# Walking through an antibody interface on holo-[acyl-carrier-protein] synthase

The target was holo-[acyl-carrier-protein] synthase from Bacillales: MIIGTGIDITELERIEKMVQRQSAFVTRILTKNERERYEKLSSRRKVEFLAGRFAVKEAYSKALGTGIGKDFSFQDIEIMNDERGKPYIVTKQPLDASVHVSISHSAHYAIAQVIIERLSS

The starting binder was an antibody Fv: VH: QVQLQQSGPRLVRPSQTLSLTCAISGDSITNSIYSWSWIRQSPSRGLEWLGRTYPYPSGSNKYAVSVESRITVNPDTSRNQFTLQLNSVTPEDTALYYCARGFVGDGSDRYIDYWGQGTLVTVSS VL: QSALTQPASVSGSPGQSITISCTGTSSDIGGGYDVHWYQQHPDKAPKVLLYEDDDRASGVSSRFSGSKSGNTASLTISGLQAEDQADYHCQSVDSGYDFVFGGGTKLTVL

Predicted complex (target, then binder):
């Protein structure tokens, strides 16, 4: 049974400007593990990665019905990838539910969808 | 600094099992952004990927089709190392064997950032 | 097993520029998968030189540059120096995320 959904769309140009304007932006959005991955990406993929991670974290908070920054920060959500590159979420506050993540990019946007479902009836 | 230190015998008889070990320092084998591969090099075939282990979070292995019936790659998280076992070797398995750390990006970003020193294994009677 | 195609050898004189090609198929390079380059001196392990088509590894000279178009990637070495004499390998992944290597190119500096 689906118990929550969230979607977010993020402009790549906006993210690029935020990185240029705020020296702490990357460290505020990404966890330590996410930053290690970010730093090993090419320049062109860094913006896509950061925008995608931002969009997933926003979509996740929407699926829960909460806001980022009050009791739940960007550092509390970590997106990892399996060996095939499929994203999944790890949180400090695990749910008794399955969380599904999808990320897509275009030339100008990153979009993320999060679906939370409970498997038992 | 990350280092991959290989060990194992350099001469193996045909039909026996080739076994090599790769010890990791400066990183953990459970680091979720890396995979751990065996690659060999010969004059006739160049560099040839044999297989990998990705022990965290789910623990998965993948092997090249050419050797998948004979190969096992085993992580040992307590010793921070991984091994290659290649069964039923023939002289065609004579090669310089490398272990390697691969970066696992979010798709197409799969390259090797550290290589072991290499072990020349000769398969001969 | 699929492999990427590289010339077996290339040569150049000190100060010249040379280019090494790496051609794949629609299932690897042509499918949008990145290309990486390794430099291997005699009796040494390979070392990452370029990653993700055109980004240089730490400590790599700006004389080394990369490009990619269609099914083909290229490594260019400008201002050729004696220490550039080595084997050069390209690498990508296929749609199953298996590593695929080129056959290697021996660069001779004359």
């Amino acid at each position: 049974m689906i118990i929550g959904t969230g979607i977010d769309i993020t402009e790549l140009e906006r993210i690029e400007k935020m990185v240029q304007r705020q020296s702490a932006f990357v460290t505020r959005i990404l966890t330590k593990n996410e930053r290690e991955r970010y730093e090993k990406l090419s320049s062109r993929r860094k913006v896509e990665f950061l925008a995608g991670r931002f969009a997933v974290k926003e979509a996740y908070s929407k699926a829960l019905g909460t806001g980022i920054g009050k009791d739940f920060s960007f550092q509390d959500i970590e997106i990892m990838n399996d060996e095939r590159g499929k994203p999944y979420i790890v949180t400090k506050q695990p749910l008794d539910a399955s969380v599904h993540v999808s990320i897509s990019h275009s030339a100008h946007y990153a979009i993320a969808q999060v679906i939370i479902e409970r498997l038992s009836s | 600094q990350v280092q991959l230190q290989q060990s194992g015998p350099r001469l193996v008889r045909p039909s026996q099992t080739l076994s090599l070990t790769c010890a990791i320092s400066g990183d953990s084998i459970t680091n979720s952004i890396y995979s751990w591969s065996w690659i060999r090099q010969s004059p006739s075939r160049g560099l040839e990927w044999l297989g990998r282990t990705y022990p965290y979070p789910s623990g998965s292995n993948k092997y090249a089709v050419s050797v998948e019936s004979r190969i096992t790659v085993n992580p040992d998280t307590s010793r921070n190392q991984f091994t290659l076992q290649l069964n039923s070797v023939t002289p065609e398995d004579t090669a310089l064997y490398y272990c390697a750390r691969g970066f696992v990006g979010d798709g197409s970003d799969r390259y090797i950032d550290y290589w072991g020193q290499g072990t020349l294994v000769t398969v001969s009677s | 097993q699929s492999a990427l195609t590289q010339p077996a050898s290339v040569s150049g004189s000190p100060g010249q520029s040379i280019t090494i090609s790496c051609t794949g198929t629609s299932s690897d390079i042509g499918g949008g998968y990145d290309v990486h380059w390794y430099q291997q001196h005699p009796d040494k392990a390979p070392k990452v030189l370029l990653y993700e088509d055109d980004d240089r590894a730490s400590g790599v000279s700006s004389r080394f540059s990369g490009s990619k178009s269609g099914n083909t990637a290229s490594l260019t070495i400008s201002g050729l120096q004696a220490e550039d004499q080595a084997d050069y390998h390209c690498q990508s992944v296929d749609s199953g995320y298996d590593f695929v290597f080129g056959g290697g190119t021996k660069l001779t500096v004359l």

Residues are numbered sequentially along each chain, not by an antibody scheme. All structures and binding effects described here were computed, and only experiments could confirm them.

The site had two main parts. On one side, target Glu36, Arg37 and Lys40 lay along a helix that led through Leu41 and Ser42 to Arg44 and Arg45. Heavy-chain CDR-H1 and CDR-H3 covered the helix, while acidic light-chain residues faced the last two arginines. On the other side, a target strand-loop-strand segment ran from Met80 to Tyr88, meeting CDR-H2 and presenting Glu83 and Arg84 to CDR-H3 and CDR-L3.

Each variant was made from the template, meaning the best design so far.

## The target helix and the heavy-chain loops

Heavy-chain Asn31Ser + Val104Leu was predicted to be neutral for binding, relative to the template. In CDR-H1, Asn31 had only grazed target Glu36, and serine made no lasting contact. In CDR-H3, Leu104 gained a backbone hydrogen bond to target Arg37, which valine had merely brushed. Contacts around target Glu83 were both gained and lost, so the changes may have cancelled out. The template was kept.

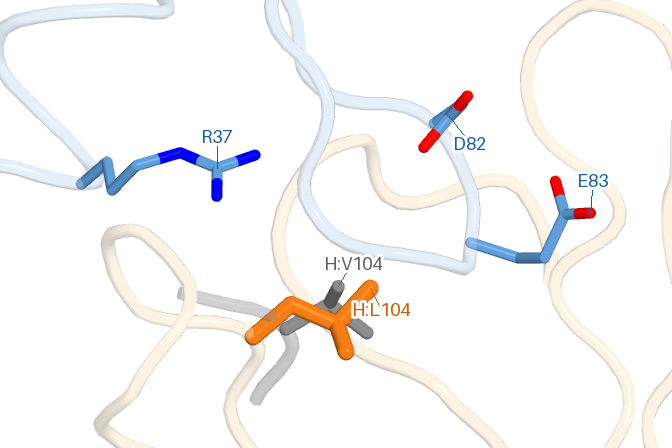
Heavy-chain Val104Leu, with the old side chain in gray, the new one in orange, and target Arg37, Asp82 and Glu83 in blue. Each close-up shows one of several predicted models, with close polar atoms joined by dashes; some don't hold up in repeat predictions, and the text doesn't count them.

The heavy-chain Phe103Met variant showed far poorer predicted binding. The CDR-H3 phenylalanine had rested against target Arg37, Lys40 and Leu41, and with methionine the binder could not be placed reliably. Arginine and lysine have long hydrocarbon stems that, beside a leucine, can form a nonpolar surface. A broad, rigid ring probably covered it better than a flexible chain.

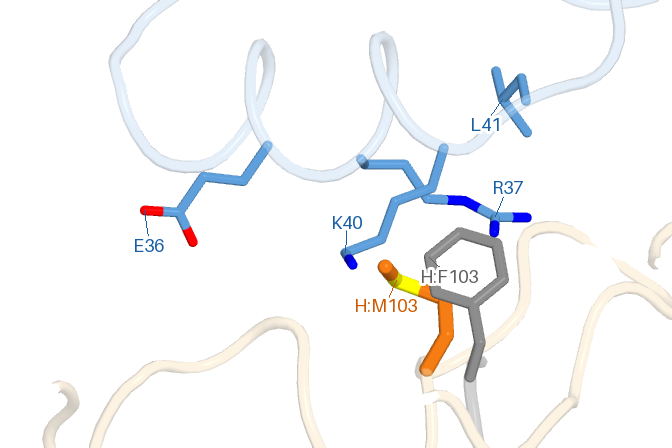
Heavy-chain Phe103Met beside target Glu36, Arg37, Lys40 and Leu41.

At a glance, heavy-chain Tyr34Asn seemed to hurt modelled binding badly. This CDR-H1 tyrosine had hydrogen-bonded to target Glu36 while leaning on target Lys40, and the variant had no dependable bound arrangement. Asparagine can also form hydrogen bonds, but it presumably lacked the reach and surface to do both jobs.

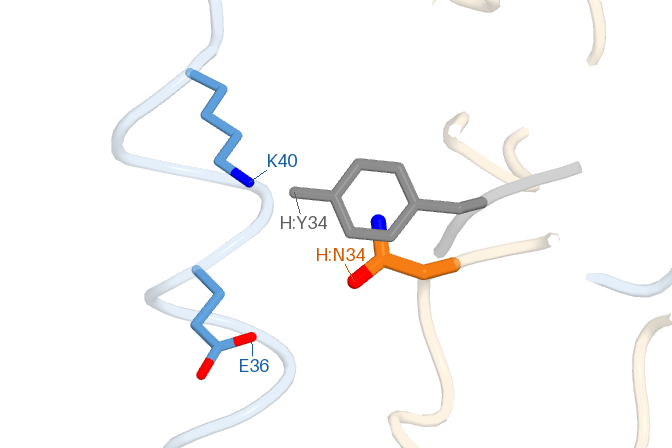
Heavy-chain Tyr34Asn with target Glu36 and Lys40.

## Around target Glu83 and Lys40

Predicted binding, given heavy-chain Ser60Gly, stayed about level. The CDR-H2 serine had hydrogen-bonded to target Glu83, which glycine scarcely reached. Heavy-chain Tyr54 also lost its bond to the target Asn81 backbone, and heavy-chain Tyr56 came away from target Met80. These contacts apparently contributed little on balance, and the template stayed as it was.

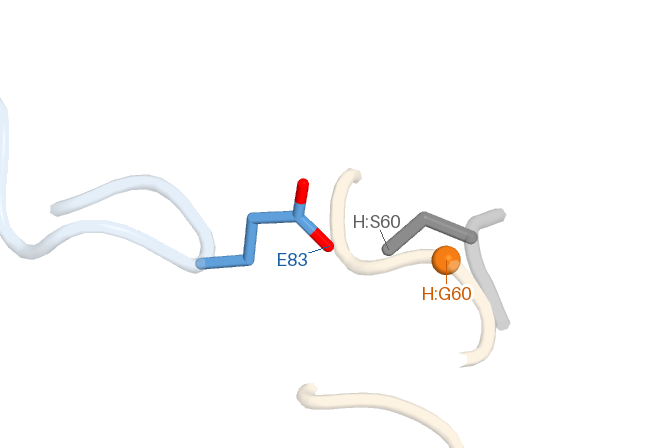
Heavy-chain Ser60Gly next to target Glu83.

Computed affinity following heavy-chain Tyr111Arg turned out higher. Both residues at this CDR-H3 position hydrogen-bonded to the backbone of target Lys40. Arginine also brought a positive charge near that lysine, normally a liability, and light-chain Asp55 lost a bond to the target Ser43 backbone. The contacts therefore did not explain the gain. Arg111 entered the template.

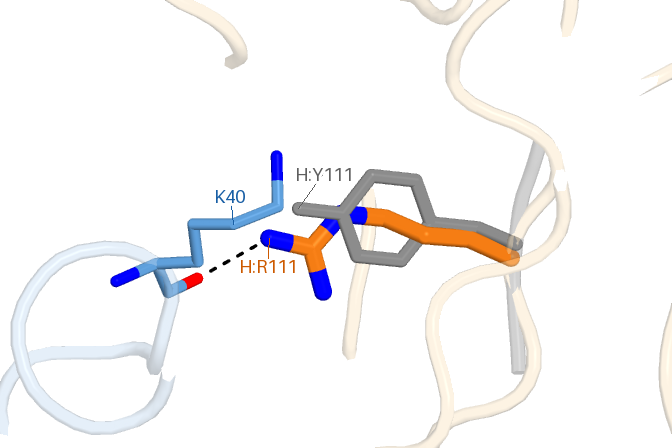
Heavy-chain Tyr111Arg next to target Lys40.

Heavy-chain Ile33Tyr + Phe103Gln + Asp106Ile was expected to be strongly detrimental to binding. Ile33 had lain against target Glu36 and Arg37, Phe103 against target Arg37, Lys40 and Leu41, and Asp106 against target Phe49. No convincing complex emerged afterwards. Replacing the Phe103 ring with a polar amide was a plausible cause, given the methionine result, but the other two mutations may have contributed.

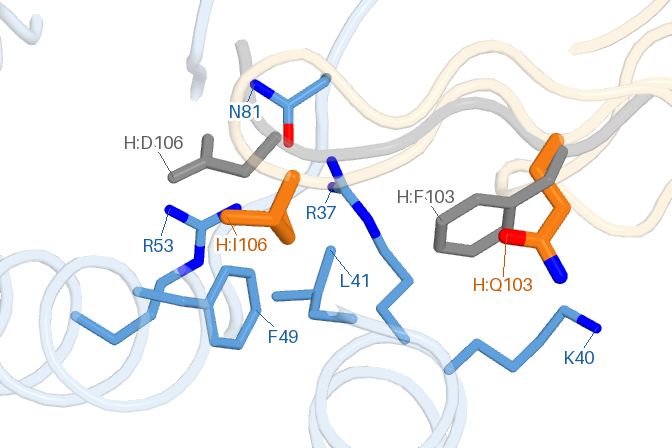
Heavy-chain Asp106Ile and Phe103Gln, laid onto the template's pose, among target Arg37, Lys40, Leu41 and Phe49.

## CDR-H2 and the target strands

The heavy-chain Tyr54Phe + light-chain Asp55Glu variant showed better predicted binding. Phe54 gave up the hydrogen bond to the target Asn81 backbone but remained against target Asp82 and Glu83, suggesting that the ring mattered more than its hydroxyl. In CDR-L2, Glu55 kept the salt bridge that aspartate had made with target Arg44 in the template and, being one carbon longer, also lay against target Ser42. Neither mutation could be credited alone, and both were carried forward.

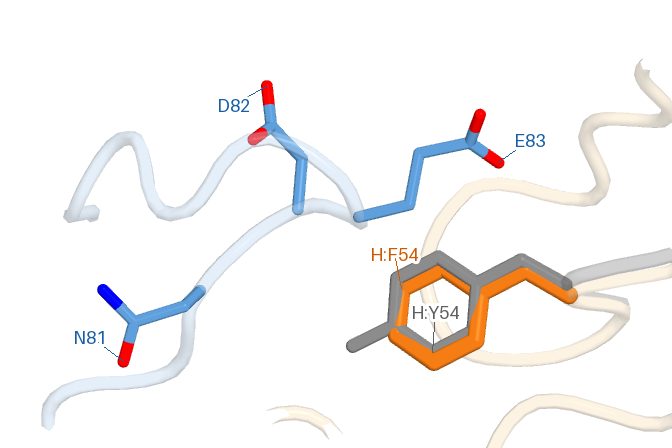
Heavy-chain Tyr54Phe with target Asn81, Asp82 and Glu83.

On a first look, heavy-chain Asn31His + Arg52Val + Arg101Trp seemed to hurt computed binding. His31 kept the hydrogen bond to target Glu36 and added packing there. Val52 lost the salt bridge to target Glu83, while Trp101 removed a like charge near target Lys40 without finding a stable contact of its own. Heavy-chain Tyr34, Phe54 and Phe103 each lost some packing too. These losses apparently outweighed new contacts with target Met80 and Glu83.

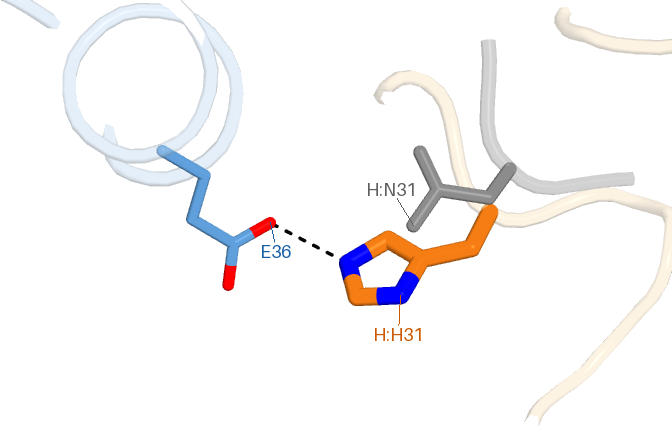
Heavy-chain Asn31His beside target Glu36.

Modelled binding, given heavy-chain Tyr34Asp + Arg52Lys + Pro57Phe, dropped steeply. The binder no longer had a trustworthy position, so only the old contacts offered clues. Aspartate removed the Tyr34 ring and would have set a negative charge near target Glu36. Lysine might not have reproduced the salt bridge to target Glu83, and phenylalanine replaced a compact proline that had nestled against target Met80 and Tyr88. The earlier Tyr34Asn result made position 34 a likely contributor.

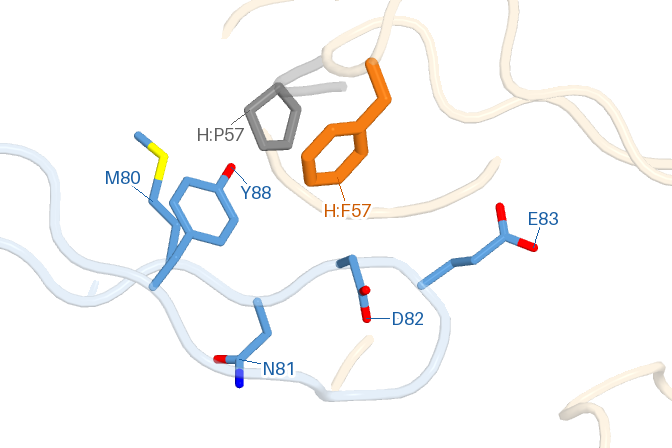
Heavy-chain Pro57Phe, laid onto the template's pose, with target Met80, Asn81, Asp82, Glu83 and Tyr88.

Predicted affinity following heavy-chain Pro57Leu + light-chain Gly96Gln turned out lower. Leu57 still met target Tyr88 but exchanged target Met80 for Asp82. In CDR-L3, the backbone hydrogen bond from Gly96 to target Arg84 gave way to a faint contact, and heavy-chain Ser60 lost its bond to target Glu83. Proline restricts a backbone and glycine frees it, so either replacement may have disturbed a loop's shape.

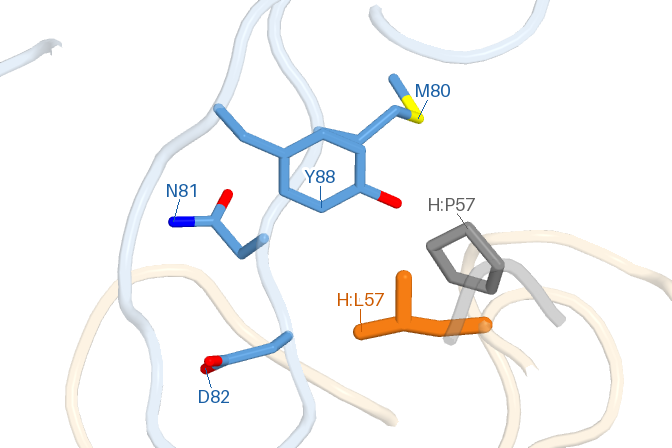
Heavy-chain Pro57Leu among target Met80, Asn81, Asp82 and Tyr88.

## The light-chain edge and its heavy-chain neighbours

Heavy-chain Phe103Glu + light-chain Ser95Trp + light-chain Tyr97Glu was predicted to be highly detrimental to binding. In the template, the Ser95 backbone had hydrogen-bonded to target Arg84, and Tyr97 had pressed against the same residue. Glutamates might look like good partners for target Arg37, Lys40 and Arg84, yet no reliable complex formed. Opposite charge may have been a poor substitute for aromatic packing, although the bulky tryptophan could also have interfered.

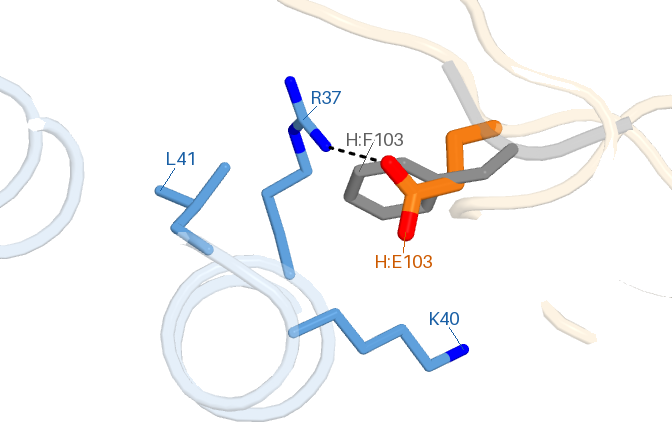
Heavy-chain Phe103Glu with target Arg37, Lys40 and Leu41.

The light-chain Asp54Lys + Ser95Thr variant showed essentially unchanged binding in the prediction. The Asp54 salt bridge to target Arg44 disappeared, as did the backbone hydrogen bonds from light-chain Ser95 and Gly96 to target Arg84. Neither new residue held a contact. Polar interactions compete with water and can be worth little, which may explain the tolerance. The mutations were not kept.

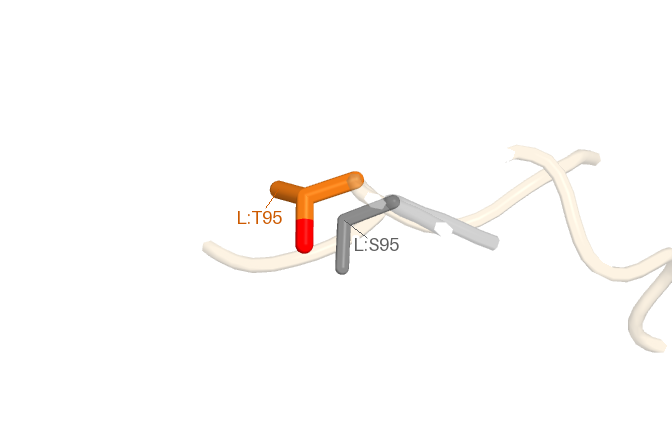
Light-chain Ser95Thr, with no target residue near enough to be drawn.

In brief, heavy-chain Phe54Asn + light-chain Tyr51Ser seemed to hurt predicted binding severely. Asn54 traded ring packing on target Asp82 and Glu83 for a hydrogen bond to Glu83. The framework residue Tyr51 had lightly touched target Lys40 and Ser42, whereas serine held on to neither. Heavy-chain Pro57 also left target Tyr88. Two aromatic rings went at once, and either loss could have been responsible.

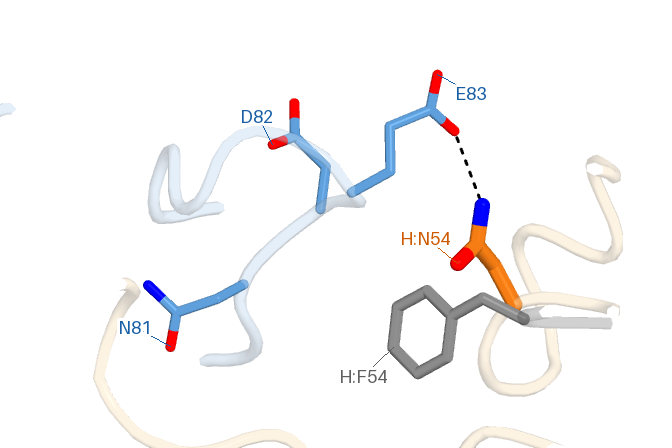
Heavy-chain Phe54Asn beside target Asn81, Asp82 and Glu83.

## CDR-H1 and CDR-H3 across the site

Computed binding, given heavy-chain Tyr34Phe + heavy-chain Asp113Gly + light-chain Glu55Asp, fell sharply, and no credible bound structure remained. Phe34 lacked the hydroxyl for bonding to target Glu36, and Gly113 could not form the salt bridge to target Lys40. Light-chain Glu55 had contacted target Ser42 and Arg44, but earlier templates had tolerated aspartate there. Suspicion thus fell on the two heavy-chain mutations, without separating them.

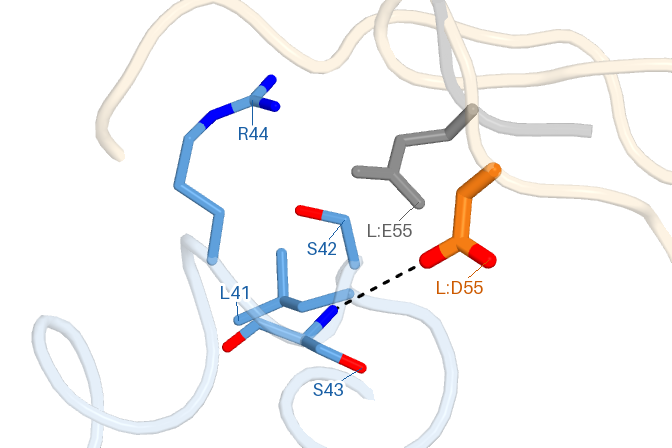
Light-chain Glu55Asp with target Leu41, Ser42, Ser43 and Arg44.

Predicted affinity following heavy-chain Ile33Val + Val104Ile + Arg110His turned out higher. The smaller Val33 kept its contact with target Arg37 but left Glu36. Ile104 retained the backbone hydrogen bond to target Arg37 that valine made in this template, and added packing on target Glu83, spanning both parts of the site. Arg110 had bonded to the target Glu83 backbone; His110 instead bonded to the target Arg84 backbone and rested against that residue. The added packing may have outweighed lost contacts with target Met80 and Phe49, though no single mutation was isolated. All three were carried forward.

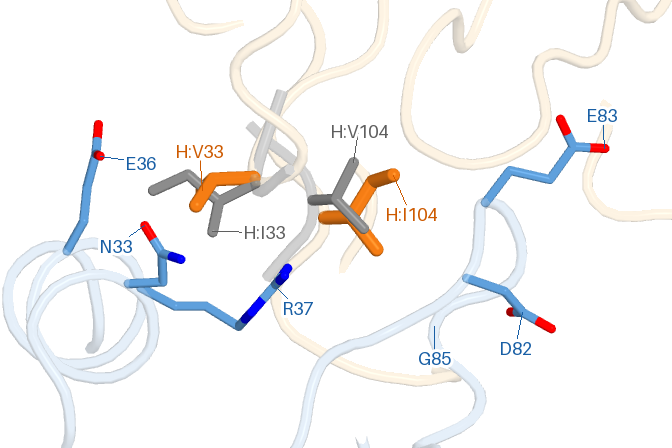
Heavy-chain Val104Ile and Ile33Val among target Asn33, Glu36, Arg37, Asp82, Glu83 and Gly85.

## The whole interface

The best design combined heavy-chain Ile33Val + Tyr54Phe + Val104Ile + Arg110His + Tyr111Arg with light-chain Asp55Glu. It was predicted to bind far better than the starting Fv, and its interface was modelled with confidence.

Its sequence was: VH: QVQLQQSGPRLVRPSQTLSLTCAISGDSITNSVYSWSWIRQSPSRGLEWLGRTFPYPSGSNKYAVSVESRITVNPDTSRNQFTLQLNSVTPEDTALYYCARGFIGDGSDHRIDYWGQGTLVTVSS VL: QSALTQPASVSGSPGQSITISCTGTSSDIGGGYDVHWYQQHPDKAPKVLLYEDDERASGVSSRFSGSKSGNTASLTISGLQAEDQADYHCQSVDSGYDFVFGGGTKLTVL

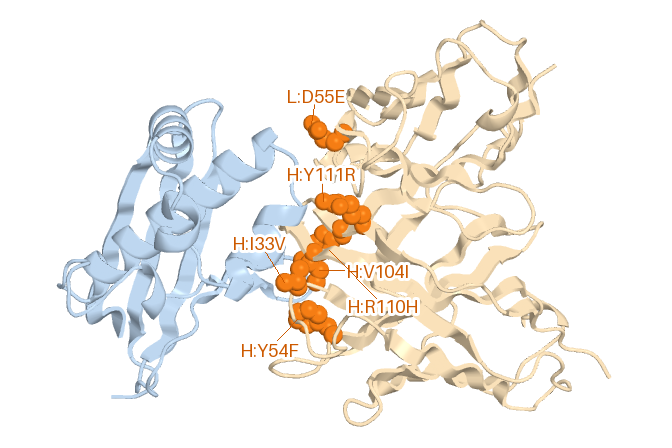
The whole final complex, with the target in pale blue, the binder in pale orange, and side chains that differ from the start as orange spheres.

The predictions most clearly favored aromatic side chains against the target helix: heavy-chain Phe103 over target Arg37, Lys40 and Leu41, and heavy-chain Tyr34 on target Lys40 with a hydrogen bond to Glu36. They also preferred arginine to tyrosine at heavy-chain position 111, for reasons the contacts left unclear.

Evidence from combined mutations was less direct. It favored a ring at heavy-chain position 54 against target Asp82 and Glu83, an acid at heavy-chain position 113 for target Lys40, and heavy-chain Val33, Ile104 and His110 as a set facing target Arg37, Glu83 and Arg84. Light-chain Glu55 lay against target Ser42, while light-chain Asp34 and Glu52 paired with target Arg45 but were never varied.

Heavy-chain Ser60 and light-chain Asp54 and Ser95 appeared to leave room for change. The predictions argued against replacing heavy-chain Pro57 and light-chain Gly96 together and, above all, against exchanging the rings at heavy-chain positions 34 and 103 for flexible, small polar or acidic side chains, even where the charges looked complementary.